Interviewer: How does a binder grip helices where greasy side chains lie among charged and polar ones? That is the problem on tubulin-specific chaperone A from an Agaricomycetes fungus.

The target: MSDVTKEKRQLKIKTGAVTRLWKEVGLYSKEQEEHEAKVEKMLAEGGAEEWNIKNGRKMADESKRMVADTQTRLTSAVAELRDLVVYARSHPDDFQDSEELHAAEAALNESNI

The starting nanobody: QVKLQQSGGGLVQPGGSLRLSCAASESISSIDLMGWYRQAPGNQRELVATIIGRRSTYYADSVKGRFTISRDNAKNTVYLQMNNLEPGDTAVYYCNLLRGRGETGVYDYWGQGTQVTVSS

This is the structural model for those sequences.
């Protein structure tokens, strides 16, 4: 098994990670907004039980943690994928027309490299 | 191309305060992921604070209660107010913006870095 086969596999894996993490961060951000809105509504209407308000704030805080965690993972995944793309571009004989490199470049939008 | 221009930072005594600024060359949307990271010599870069939209913020445990992230959309600027600074806060601080393009693309922008040194 050649070294470039291993790098092509890593390009594919890390491209998928970037794409998935971006989608996840969007989902968690929407979830966070929804939980925060529910808490705001309970406070504005009054009469909500203290337990319900505490539970709502707990859910909102968990969503904030998930957004931050996912954001951190995404910055790392982007950095790793960018390093692989730079490596692959420095070896055009091995990678010039590879589908894995093409997909990775699309995920990073080449203008950022 | 978004450029992130950082300012602030410097040398401060323990217990002091600093305010870091990160000005974007374009408007920052409510779905852009903005954050501050820091890296001390010999360590991995770590998350300090993030902000989504106007008020949805998260802080690392090590800075919670001492640091505040905020944004001013009119100036396309994100701030990190750092109070009660400790020697352990000494690091290069980086502003980060992640912006989606389409379904699968991600733009990743970083500021140039700002040194913060906390020492007697």
């Amino acid at each position: 098994m050649s070294d470039v086969t291993k790098e092509k596999r890593q390009l594919k894996i890390k491209t998928g990670a970037v794409t998935r993490l971006w989608k996840e961060v969007g989902l968690y951000s929407k979830e966070q907004e929804e939980h925060e809105a529910k808490v705001e509504k309970m406070l504005a209407e009054g009469g909500a039980e203290e337990w319900n308000i505490k539970n709502g704030r707990k859910m909102a805080d968990e969503s904030k943690r998930m957004v931050a965690d996912t954001q951190t993972r995404l910055t790392s995944a982007v950095a790793e994928l960018r390093d692989l793309v730079v490596y692959a571009r420095s070896h055009p004989d091995d990678f010039q027309d590879s589908e894995e490199l093409h997909a990775a470049e699309a995920a990073l939008n080449e203008s950022n490299i | 191309q978004v450029k992130l221009q950082q300012s602030g930072g410097g040398l401060v005594q323990p217990g002091g305060s600093l305010r870091l600024s990160c000005a974007a060359s374009e408007s920052i949307s409510s779905i852009d992921l903005m954050g501050w990271y820091r890296q001390a010599p010999g360590n991995q870069r770590e998350l300090v604070a993030t902000i989504i939209g106007r008020r949805s913020t998260y802080y690392a445990d090590s800075v919670k209660g001492r640091f505040t992230i905020s944004r001013d959309n009119a100036k396309n600027t994100v701030y990190l107010q750092m109070n009660n600074l400790e020697p352990g806060d000494t690091a290069v601080y980086y502003c980060n913006l992640l912006r989606g393009r389409g379904e699968t693309g991600v733009y990743d922008y970083w500021g140039q870095g700002t040194q913060v040194t906390v020492s007697s």

Designer: It has to cover hydrophobic surface without stranding polar groups. All structures and binding effects here are computed, and none has been tested experimentally. Numbering is sequential along each chain, not an antibody scheme. Each variant comes from the best design so far, the parent.

Interviewer: Is binding better after G105H?

Designer: Not better; it's predicted to be unchanged, so the parent stays. In CDR3, glycine grazes target Trp22, Ala106 and Ala107. Histidine adds only a brush with target Asn109, and contacts gained elsewhere bring no clear benefit.

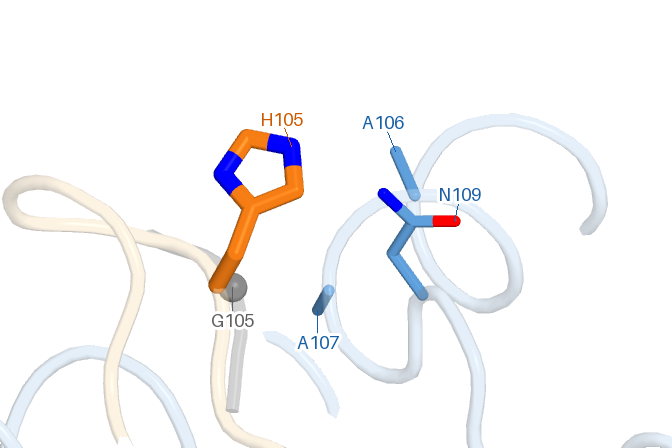
G105H near target Ala106, Ala107 and Asn109, with the old residue gray, the new orange and the target blue. Each close-up shows one of several predicted models, with close polar atoms joined by dashes; only those that persist from model to model count as bonds in the text.

Interviewer: Does T104R make the binder stickier?

Designer: No, less sticky in the prediction. This CDR3 threonine rests against target Thr19. Arginine gives that up and only skims target Ala106, while binder Ser56 loses its hydrogen bond to target Gln32.

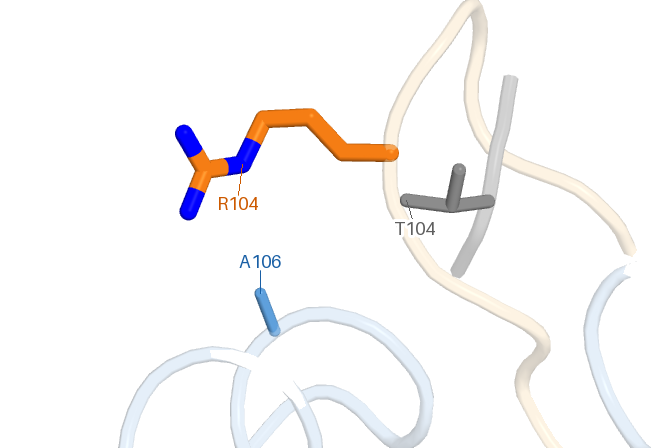
T104R near target Ala106, with the old binder laid onto the new pose.

Interviewer: Would L33V be a step backward?

Designer: Yes, predicted binding worsens. The CDR1 leucine lies against target Trp22, Val25 and Gln71. Shorter valine may not span them, though the variant can't be placed reliably.

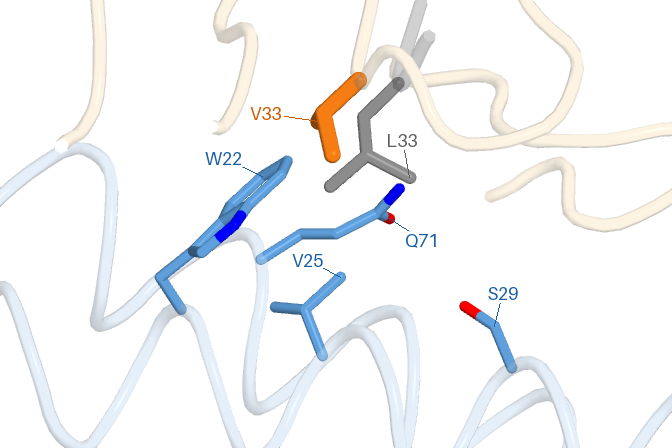
L33V with target Trp22, Val25, Ser29 and Gln71.

Interviewer: How would a binder carrying V106G fare?

Designer: Far worse than the parent, by prediction, with no dependable binding geometry. The CDR3 valine presses against target Trp22 and hydrogen-bonds to target Ala107, backbone to backbone. Glycine removes the side chain and probably loosens that pairing.

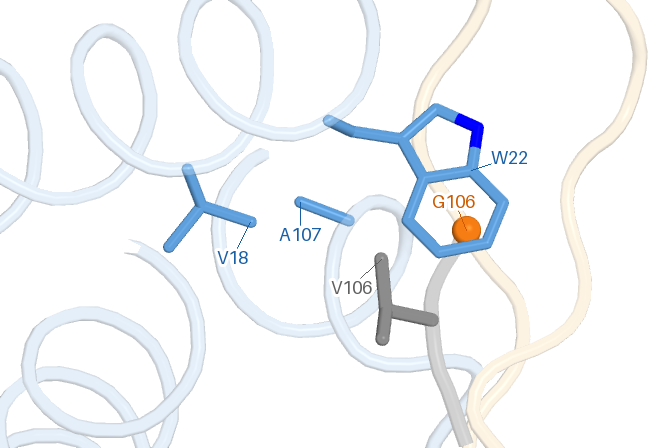
V106G with target Val18, Trp22 and Ala107.

Interviewer: Is binding better after Y107S, or not?

Designer: Better, yes, as modelled, and this becomes the parent. The CDR3 tyrosine leans on target Asn109, whereas serine only brushes target Leu108 and Asn109. The contacts don't explain the gain; perhaps a small polar residue fits more easily beside that target loop.

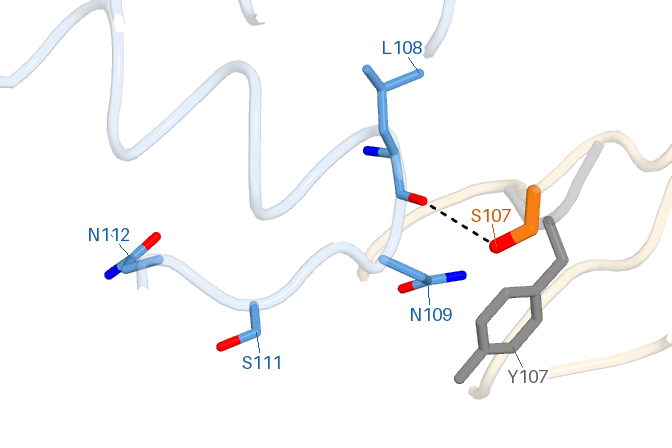
Y107S with target Leu108, Asn109, Ser111 and Asn112.

Interviewer: Does V106I make it stickier?

Designer: No, it's predicted to be about equally sticky, so valine stays. Isoleucine keeps target Trp22 and the Ala107 bond, trades Leu74 for Val18, and adds a backbone bond to Asn109. But the binder shifts and its Ser56 loses a hydrogen bond to target Glu36, so gains and losses may cancel.

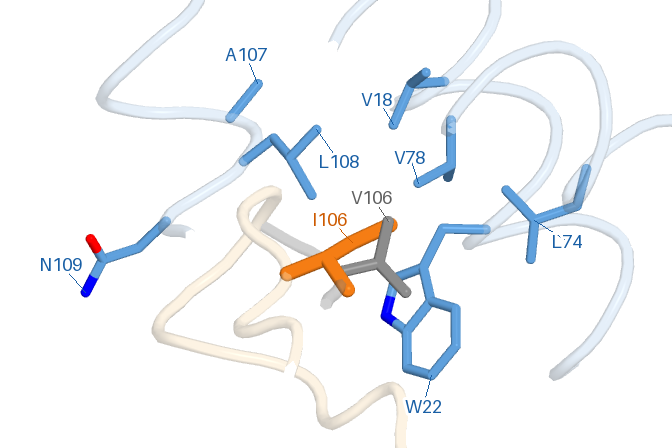
V106I with target Val18, Trp22, Leu74, Ala107 and Asn109.

Interviewer: Would G35K set the binder back?

Designer: Yes, predicted binding worsens sharply, and the docking becomes uncertain. This CDR1 glycine sits just within reach of target Gln71, probably leaving no room for a long, charged side chain.

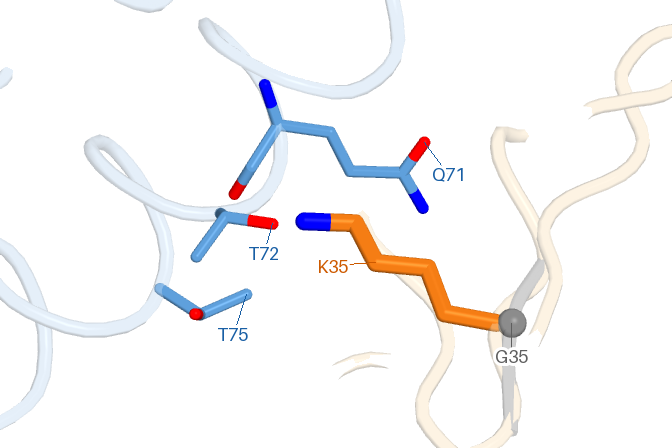
G35K laid onto the parent's pose, with target Gln71, Thr72 and Thr75.

Interviewer: With V106T, how would it compare with the parent?

Designer: It's expected to fare far worse, with no trustworthy placement. The parent's valine nestles against target Trp22 and Leu74. Threonine has nearly the same shape but swaps a methyl for a hydroxyl, which is probably costly to bury there.

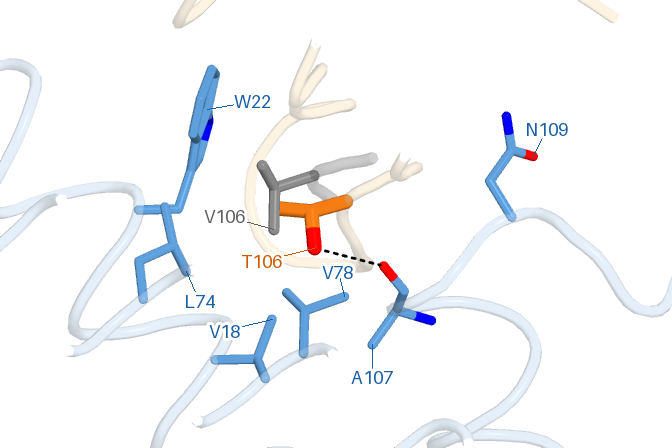
V106T with target Val18, Trp22, Leu74 and Val78.

Interviewer: Is binding better after T57V?

Designer: Not better; computed binding is unchanged. This CDR2 threonine only skirts target Gln32 and Lys64, and valine skirts just the latter, so the hydroxyl seems dispensable.

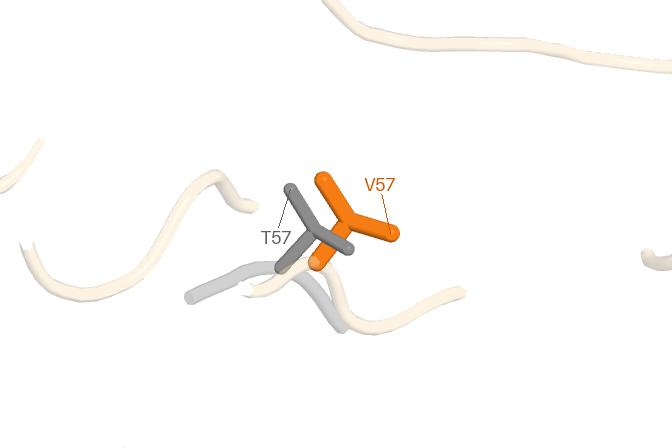
T57V, with no target residue close enough to draw.

Interviewer: Does G35H make it stickier?

Designer: No, far less sticky by prediction, and its position on the target is unresolved. Like lysine, histidine adds bulk where glycine approaches target Gln71, which suggests crowding more than charge.

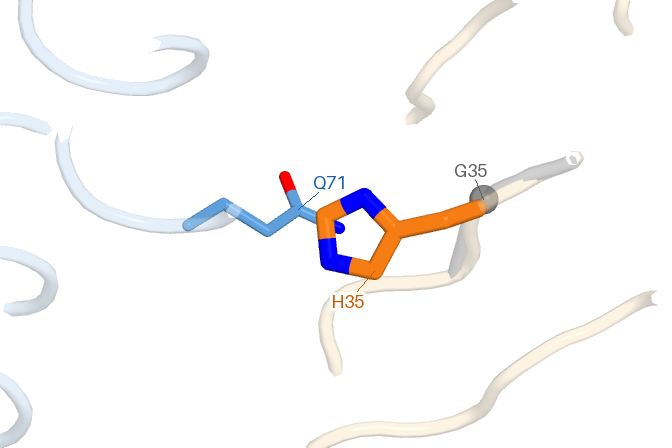
G35H laid onto the parent's pose, with target Gln71.

Interviewer: Would D108L be a step backward?

Designer: No, a predicted step forward, and it joins Y107S in the parent. The CDR3 aspartate contacts target Val78 and forms a salt bridge with Arg82. Leucine gives up the bridge but covers target Thr75 as well as Val78. Binder Tyr37 and Thr50 also gain hydrogen bonds to target Thr75 and Gln71, respectively. Together, these plausibly outweigh the ion pair.

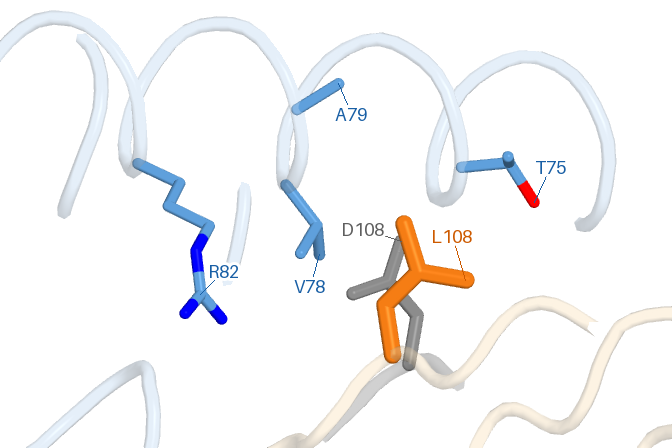
D108L with target Thr75, Val78, Ala79 and Arg82.

Interviewer: How would it fare carrying E103K?

Designer: On par with the parent, the prediction says. The CDR3 glutamate makes glancing contact with target Trp22 and Lys23, and lysine with Trp22 alone. Charge seems to matter little at this fringe.

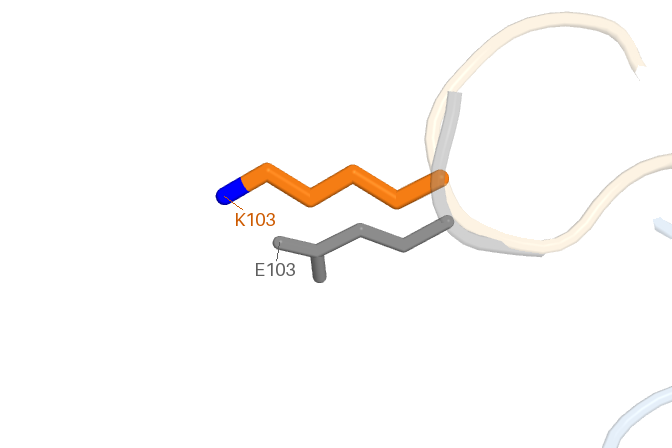
E103K, with no target residue close enough to draw.

Interviewer: Is binding better after D32N, or not?

Designer: Unchanged, as modelled. Neither residue at this CDR1 position holds a lasting contact. Binder Ser107 gains a hydrogen bond to the backbone of target Leu108, without evident benefit.

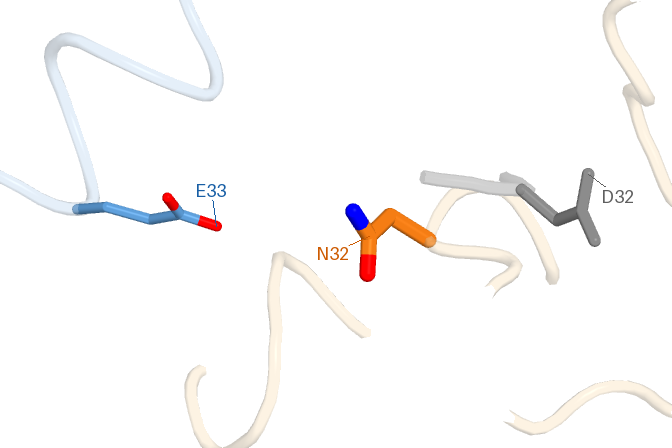
D32N with target Glu33.

Interviewer: Does L98I make the binder stickier?

Designer: No, it's predicted to be far less sticky. The CDR3 leucine meets target Leu74. Isoleucine keeps that and adds Trp22, while binder Arg101 loses its hydrogen bond to target Asn109. That hardly explains so large a drop; branching nearer the backbone may disturb the loop.

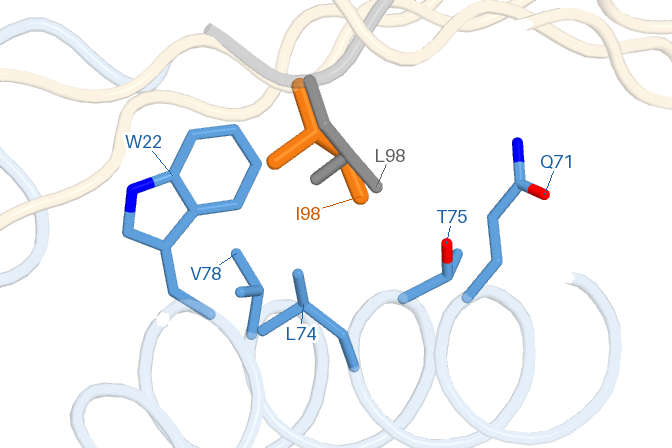
L98I with target Trp22, Gln71, Leu74, Thr75 and Val78.

Interviewer: Would G105I be a step backward?

Designer: No, in predicted binding it's more like standing still. Isoleucine settles against target Asn109, which glycine doesn't reach, but binder Arg101 loses its packing there and Ser107 its hydrogen bond. It looks like an even trade.

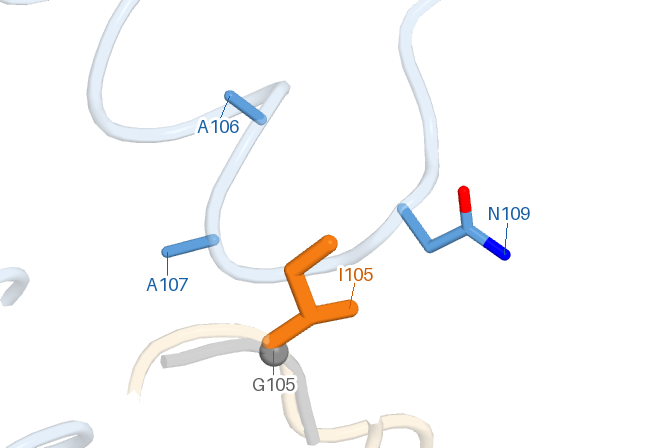
G105I with target Ala106, Ala107 and Asn109.

Interviewer: Were it to carry S29F, how would it fare?

Designer: Worse than the parent, by prediction. Neither side chain at this CDR1 position engages the target steadily. Yet binder Thr50 loses its hydrogen bond to target Gln71, and binder Ile52 its packing against target Gln32 and Lys64, suggesting an indirect effect.

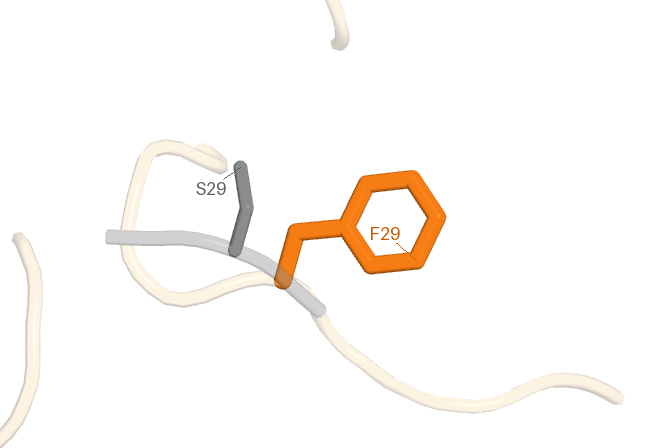
S29F, with no target residue close enough to draw.

Interviewer: Which design comes out best overall?

Designer: Y107S+D108L, predicted to bind far better than the start, with moderate confidence in its interface.

Its sequence: QVKLQQSGGGLVQPGGSLRLSCAASESISSIDLMGWYRQAPGNQRELVATIIGRRSTYYADSVKGRFTISRDNAKNTVYLQMNNLEPGDTAVYYCNLLRGRGETGVSLYWGQGTQVTVSS

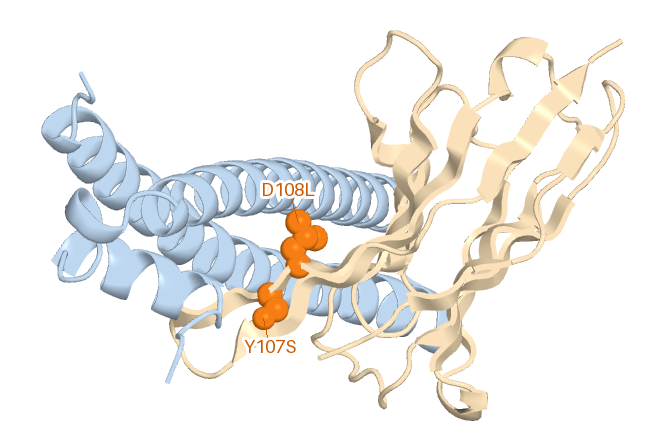
The final complex, with the target pale blue, the binder pale orange and the Y107S+D108L side chains as orange spheres.

Interviewer: So what does this target want from a binder?

Designer: The predictions favor closely fitted aliphatic side chains: binder Leu33 against target Val25 and Gln71, binder Leu98 against target Leu74, valine or isoleucine at 106 against target Trp22, and leucine at 108 over target Thr75 and Val78. They prefer serine to tyrosine at binder position 107.

Polar contacts surround that core in the model, though these binder partners go unvaried: Arg101 bonds to target Asn109, Tyr37 to Thr75, Thr50 to Gln71, and Ser56 to Gln32 and Glu36, while binder Arg55 pairs with target Glu40.

Binder positions 32, 57, 103 and 105 tolerate the mutations tried, without gain. The predictions argue against bulk at 35, glycine or threonine at 106, beta-branched replacements for the leucines at 33 and 98, arginine at 104 and phenylalanine at 29.